Engineer: Which surface does the binder cover? The target is a DUF3795 domain-containing protein, and these are the sequences.

Target: MDAVKFIKERNRMCKSFCDGCKGCPASNVCEDDLCCAVGQESTLDATAQIAIVEEWSAAHPRKTRQSVFLEQWPNAKVFVDGVLDFCPQELDSRYPCQSTDVEMRCQSCRRKFWMQEVE

Starting binder, a 64-residue minibinder: SSNPQIERVLQILAKYGKRWRTLKAAGKLSKSEKAKVKREMRRELKKNGYSDKDIDVLIPFLRN

The predicted pose of the binder on its target:
Amino acid sequence: MDAVKFIKERNRMCKSFCDGCKGCPASNVCEDDLCCAVGQESTLDATAQIAIVEEWSAAHPRKTRQSVFLEQWPNAKVFVDGVLDFCPQELDSRYPCQSTDVEMRCQSCRRKFWMQEVE
Amino acid sequence: SSNPQIERVLQILAKYGKRWRTLKAAGKLSKSEKAKVKREMRRELKKNGYSDKDIDVLIPFLRN
């Protein structure tokens, strides 16, 4: 995991707890009540901070547009490259088409659209 | 222990986080001082090879 990904995953972990930090793996006892064990106020060494975020991230894989679609439609047609075989314009007629009927360009467009992460 | 890039980023975050909190506690964290801390942090992250796009992910850590 690179450092930018690490911070994005830490922030995603932080956002996933709707009642302050209750239940967060980074919730810890500090001089004050609750504090974050990952970040600028942490008393943990870097190895411990990394472990907290990596363990949470592995247990909570990111969702993509494709994975959310497949939760509802598990038998949806998937092309040989592993990407849903649907042009984005079939779902949103205002989506701009940046290529005209070139299969390789359509595959790149579909990959970009369907593999986009959702929050 | 196996990822020195993350360790370096965490060290930078801790350094500027401490400076931010120290200025805030002393009542010296003006709008211009906030901007100065963020600019210096960005400069240090650039020295460590991060792009402005990557830094925009990293800098929001300075909010407390």

Analyst: It covers the target's first helix, including A3, V4, F6 and I7, and a neighbouring patch around Q40 and A46, mainly using its own first and third helices. All structures and binding outcomes here are computed, with no experiment behind them.

Engineer: With D54→M and N64→S in the binder, would the complex be more or less stable?

Analyst: Far less stable, by prediction. Binder D54, in the third helix, rests against target V4, while loop residue N64 has no lasting contact. The variant has no reliable placement, and neither replacement can be blamed alone. The starting design remains the running best.

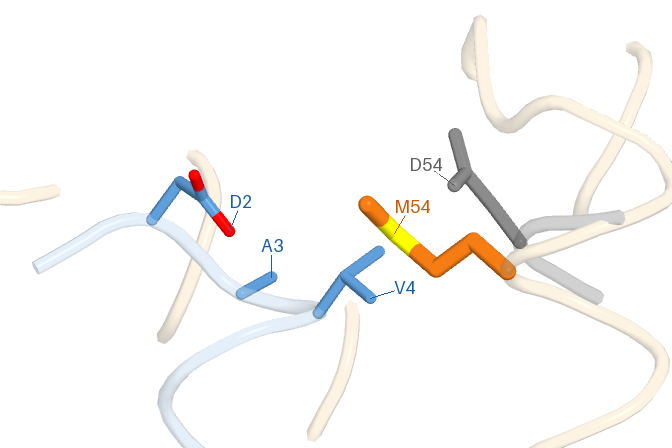
D54→M near target D2, A3 and V4, with the variant overlaid on the earlier pose, the old side chain gray, the new one orange and target residues blue. These views use one predicted model apiece and draw its polar contacts as dashes; the text counts only contacts that most of the models share.

Engineer: Is complex formation favoured or disfavoured by L10→V?

Analyst: Disfavoured in the model. L10 reaches from the binder's first helix to target A46 and Q49, and with valine no dependable pose emerges. Valine is shorter and less suited to helices, either of which could matter. Leucine stays.

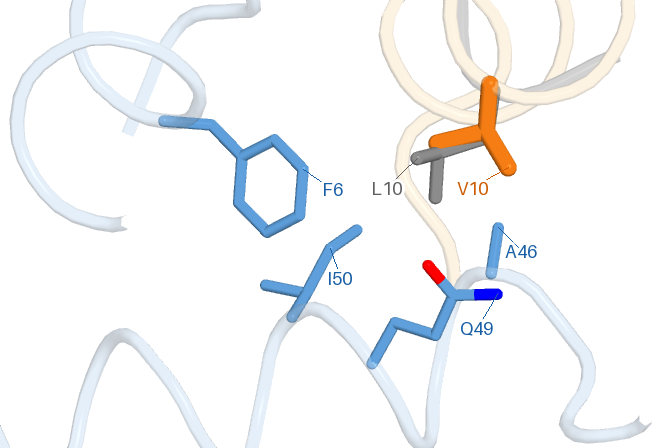
L10→V beside target F6, A46, Q49 and I50.

Engineer: Is the F61→K design worse at binding than the running best?

Analyst: No, it is predicted to be better, and becomes the running best. The third-helix phenylalanine lies against target I7, R10 and G39; lysine instead makes a backbone hydrogen bond with target Q40. The binder shifts, bringing its L58 onto target V4 and breaking its R21 bond to Q40. The gain may owe more to this repositioning than to lysine's charge.

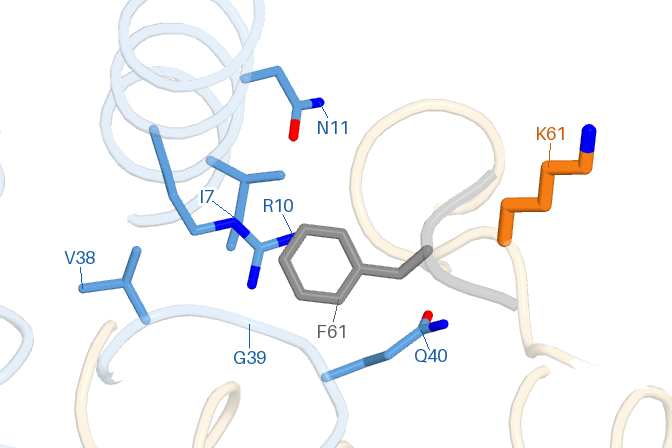
F61→K among target I7, R10, G39 and Q40.

Engineer: How should Y50→L rank against the running best?

Analyst: Below it in predicted binding, so it is dropped. The loop tyrosine covers target A3 and V4, whereas leucine only grazes them and I7. The binder moves, and its W20 and K24 find target D32, but its V57 leaves V4 and K8. The new polar contacts apparently don't repay the lost packing.

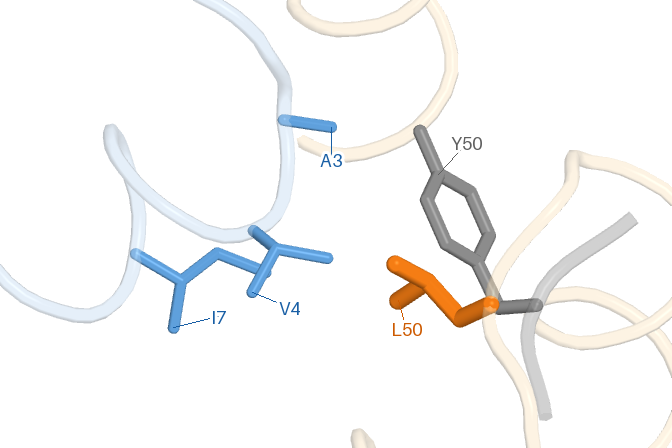
Y50→L near target A3, V4 and I7, with the old binder overlaid on the new pose.

Engineer: I'd welcome your opinion on whether I6→Y with V57→Y pushes affinity up or down.

Analyst: Sharply down, as computed. Binder I6 nestles among target D2, A3, F6 and I50, and binder V57 meets target V4 and K8. With both tyrosines, no convincing pose remains. Crowding is plausible, though either ring could be responsible. Neither is kept.

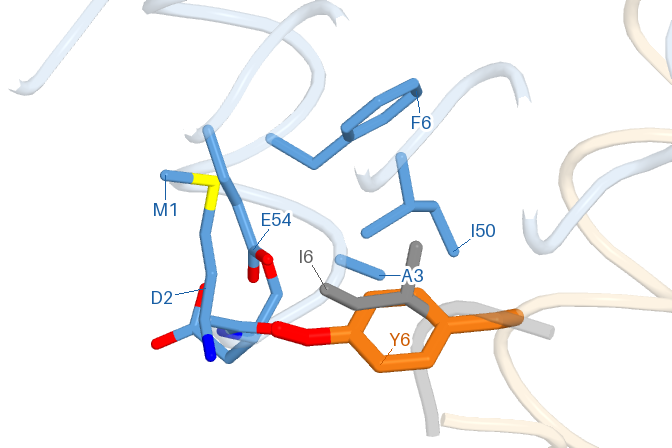
I6→Y among target D2, A3, F6 and I50.

Engineer: Would Q5→G together with Y50→L make the complex more or less stable?

Analyst: More stable in the prediction, and both enter the running best. First-helix position 5 only brushes target A3, before and after. Leucine now settles on target V4 and I7, and a shift brings binder V9 onto I7 and binder L13 onto G39 and Q40. Since Y50→L alone loses ground, glycine makes the difference in this pairing, perhaps by letting the helix sit differently.

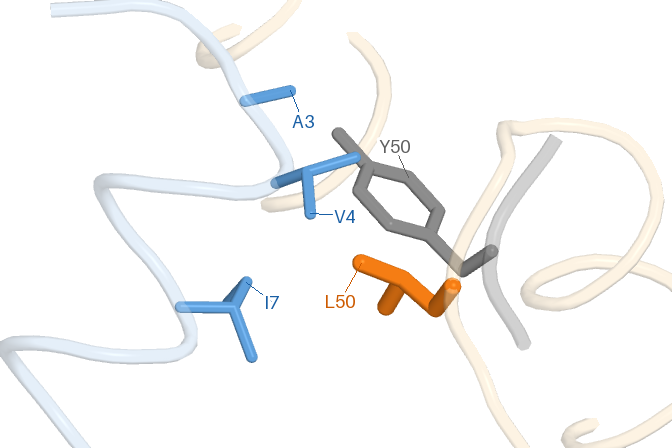
Y50→L beside target A3, V4 and I7, with the old binder overlaid on the new pose.

Engineer: Do P4→E and P60→K favour or disfavour complex formation?

Analyst: They are predicted to favour it, and both join the running best. Neither position holds a steady target contact before or after, and binder D54 loses some packing against target K8, so contacts don't explain the gain. Removing prolines may steady the first and third helices, but the two effects can't be separated.

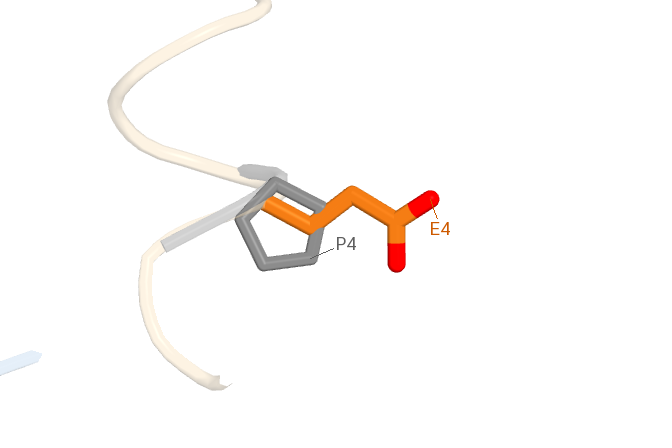
P4→E, with no target residue close enough to be drawn.

Engineer: Does I6→T make a worse binder than the running best?

Analyst: No, the model finds it equivalent, so isoleucine stays. Threonine still touches target F6 and I50, and exchanges packing against D2 and A3 for hydrogen bonds to the backbone of M1, D2 and A3. Its hydroxyl seems to compensate for the smaller nonpolar surface.

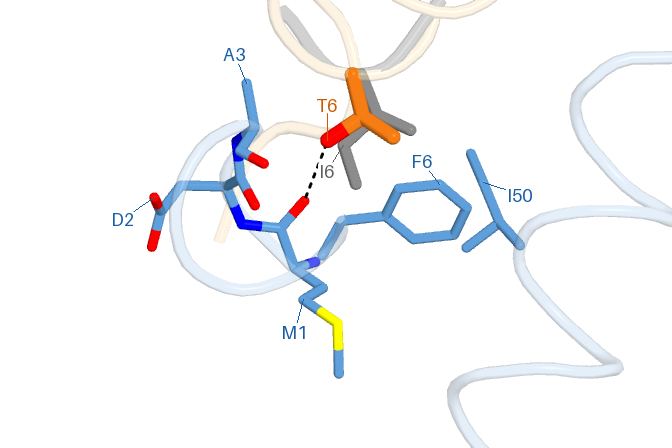
I6→T beside target M1, D2, A3, F6 and I50.

Engineer: Where does L10→M rank?

Analyst: Below the running best in computed affinity. Methionine meets the same target residues as leucine, now F6, A46 and Q49, but the binder shifts. Its L13 slides from target G39 and Q40 to V38, and its R21 trades a backbone bond with Q40 for one with G39. Leucine's shape may set the helix more favourably, and it is retained.

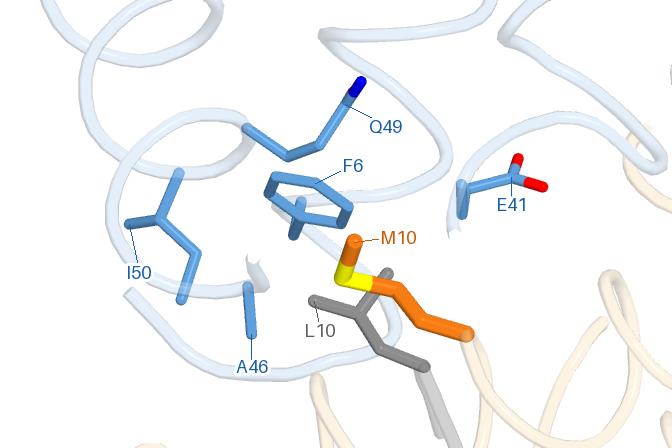
L10→M near target F6, A46 and Q49.

Engineer: Do L50→F and K61→R push affinity up or down?

Analyst: Neither direction, the prediction suggests. Phenylalanine adds target A3 to leucine's V4 and I7. Arginine, like lysine, sits near the positive target R10, but also touches Q40 and forms a salt bridge with E41. Losses elsewhere, of binder I6 against D2 and binder L62 against Q40, may cancel the gains. The running best stands.

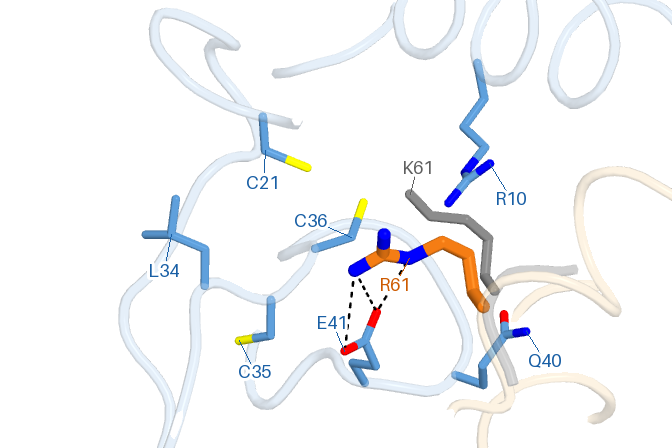
K61→R near target R10, Q40 and E41.

Engineer: What would N3→G with L50→T do to the complex's stability?

Analyst: The model makes it less stable, so both are discarded. Binder N3 leans on target I50, a contact glycine lacks. Threonine leaves target V4 and I7 and merely skims L91, with the binder in a different pose. Shrinking both loop side chains probably removes support for the original placement, though their shares are unknown.

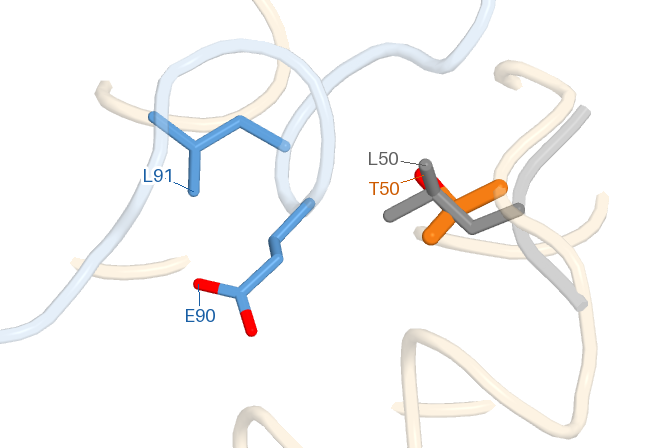
L50→T near target E90 and L91, with the old binder overlaid on the new pose.

Engineer: Is complex formation favoured by L10→W?

Analyst: It is predicted to be disfavoured, and leucine remains. Tryptophan keeps target A46 and Q49 but loses F6, while binder L13 comes off G39 and Q40, and binder L58 off target R10. With valine and methionine also behind, this site seems to select for shape over sheer hydrophobic bulk.

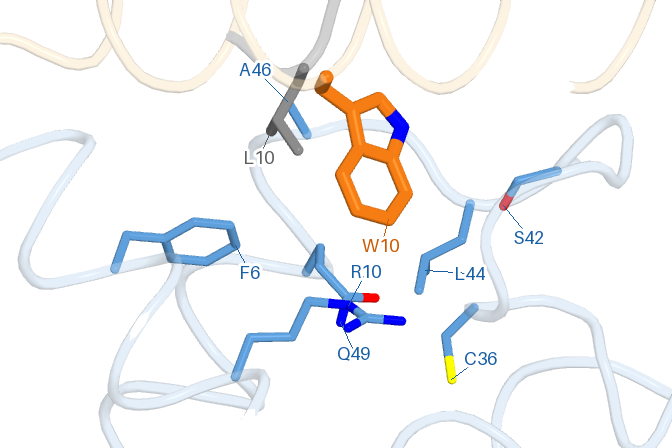
L10→W among target F6, A46 and Q49.

Engineer: Is a design with L58→F and N64→Q worse at binding?

Analyst: No, it is modelled as equivalent and isn't adopted. Third-helix phenylalanine preserves leucine's contacts with target I7 and R10 and its backbone hydrogen bond with Q40, and also rests against Q40. Position 64 stays clear of the target. There appears to be room for a ring at 58, with no evident reward.

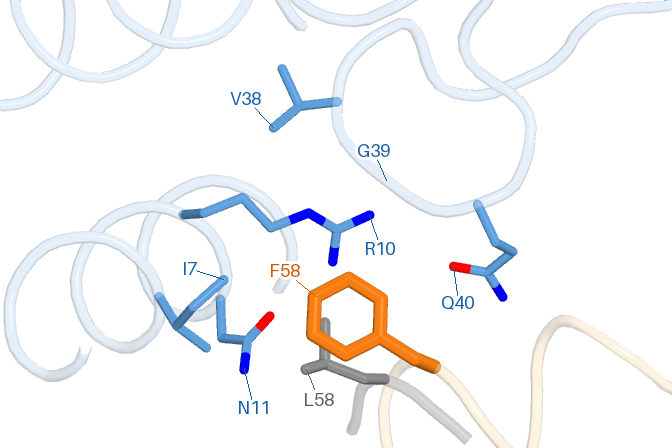
L58→F beside target I7, R10 and Q40.

Engineer: How does R21→E with L62→K compare with the running best?

Analyst: It ranks lower in predicted binding, and neither is carried forward. First-helix R21 hydrogen-bonds to the backbone of target Q40, and loop residue L62 lies against Q40. Glutamate ends up near the like-charged target E31, and lysine makes no lasting contact. The binder shifts, and its L13 also leaves Q40. Repulsion and a loosened hold on that loop could both contribute.

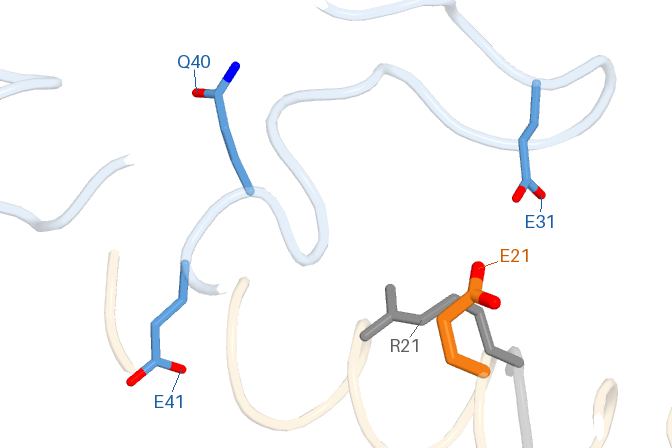
R21→E near target E31, Q40 and E41.

Engineer: What's your opinion of R43→Q with D54→E: affinity up or down?

Analyst: Neither, as computed, so the running best holds. Position 43, in the binder's second helix, is off the interface either way. D54 now forms a salt bridge with target K8 and a backbone hydrogen bond with N11. The longer glutamate keeps that hydrogen bond and swaps the bridge for packing against I7 and K8, apparently an even trade.

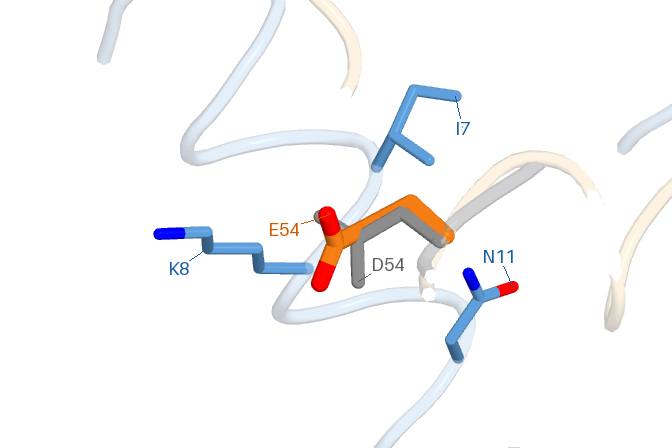
D54→E beside target I7, K8 and N11.

Engineer: Would A14→G leave the complex more or less stable?

Analyst: About equally stable in the model, and alanine stays. Its methyl, on the first helix, only grazes target Q40, so glycine probably gives up little. Binder E7 picks up target A46 without changing the outcome.

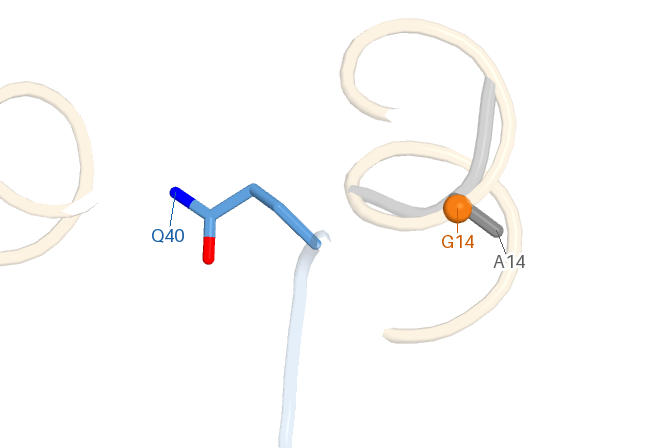
A14→G near target Q40.

Engineer: Do G5→Y and M41→T favour complex formation?

Analyst: They strongly disfavour it in the prediction, and both are dropped. The binder takes a different pose, with tyrosine against target R94, whereas glycine sits by A3. Second-helix M41 touches target Q40, and threonine has no steady partner. Added bulk at 5, lost reach at 41, or both might dislodge it.

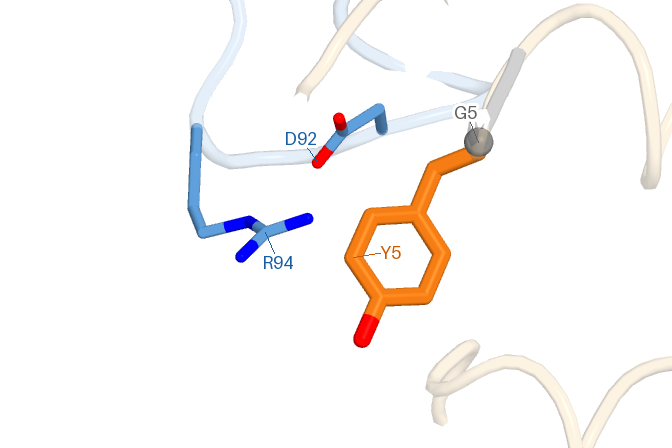
G5→Y near target D92 and R94, with the old binder overlaid on the new pose.

Engineer: Is the S51→N design a worse binder?

Analyst: No, its predicted binding is equivalent, and serine is kept. Both small polar side chains only brush target K8 from the loop, which probably leaves little to gain or lose.

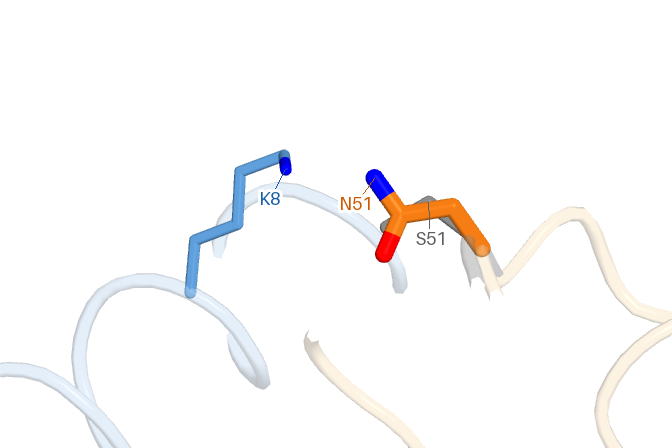
S51→N near target K8.

Engineer: How should A14→N with K61→Y be ranked?

Analyst: Level with the running best in computed binding, so neither is taken up. Asparagine skims target S42 instead of Q40. Tyrosine removes the positive charge beside target R10 and lies against R10, C14 and Q40. That looks helpful yet brings no net gain, which the contacts don't explain.

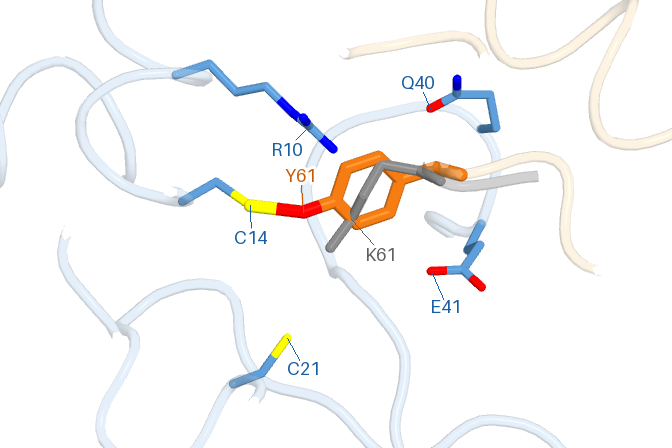
K61→Y among target R10, C14 and Q40.

Engineer: Which design is best overall?

Analyst: The one carrying P4→E, Q5→G, Y50→L, P60→K and F61→K. It is predicted to bind far better than the start, with a confidently modelled interface.

Its sequence: SSNEGIERVLQILAKYGKRWRTLKAAGKLSKSEKAKVKREMRRELKKNGLSDKDIDVLIKKLRN

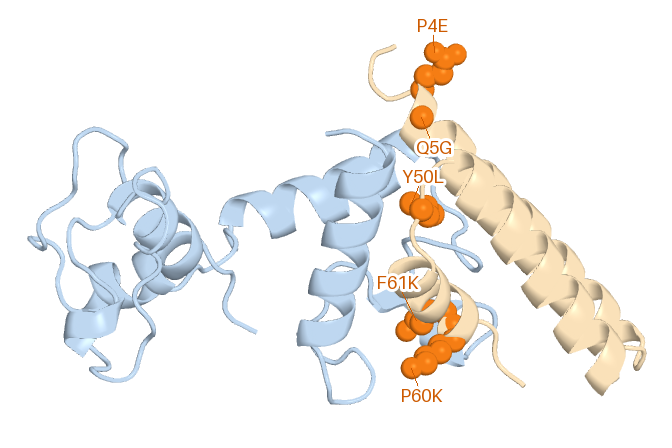
The whole final complex, with the target pale blue, the binder pale orange and side chains that differ from the start as orange spheres.

Engineer: So what does this target want from a binder?

Analyst: The predictions favour well-fitted nonpolar side chains: binder I6 and L10 over the target's F6 patch, and V9, L50 and L58 around target I7. Position 10 prefers leucine to every alternative tried, while 6 accepts threonine, and 50 and 58 accept phenylalanine in the pairings tried. Leucine at 50 pays off alongside glycine at 5.

Binder L13, R21, M41, L58 and L62 surround target Q40, and an acidic residue at 54 suits target K8. Lysine beats phenylalanine at 61, though designs with arginine or tyrosine keep pace. Removing the prolines at 4 and 60 together is also favoured.

Avoid resizing position 10. On the weaker evidence of paired replacements, also avoid tyrosines at 5, 6 and 57, methionine at 54, small side chains at 3 and 50, and changes that strip contacts from target Q40.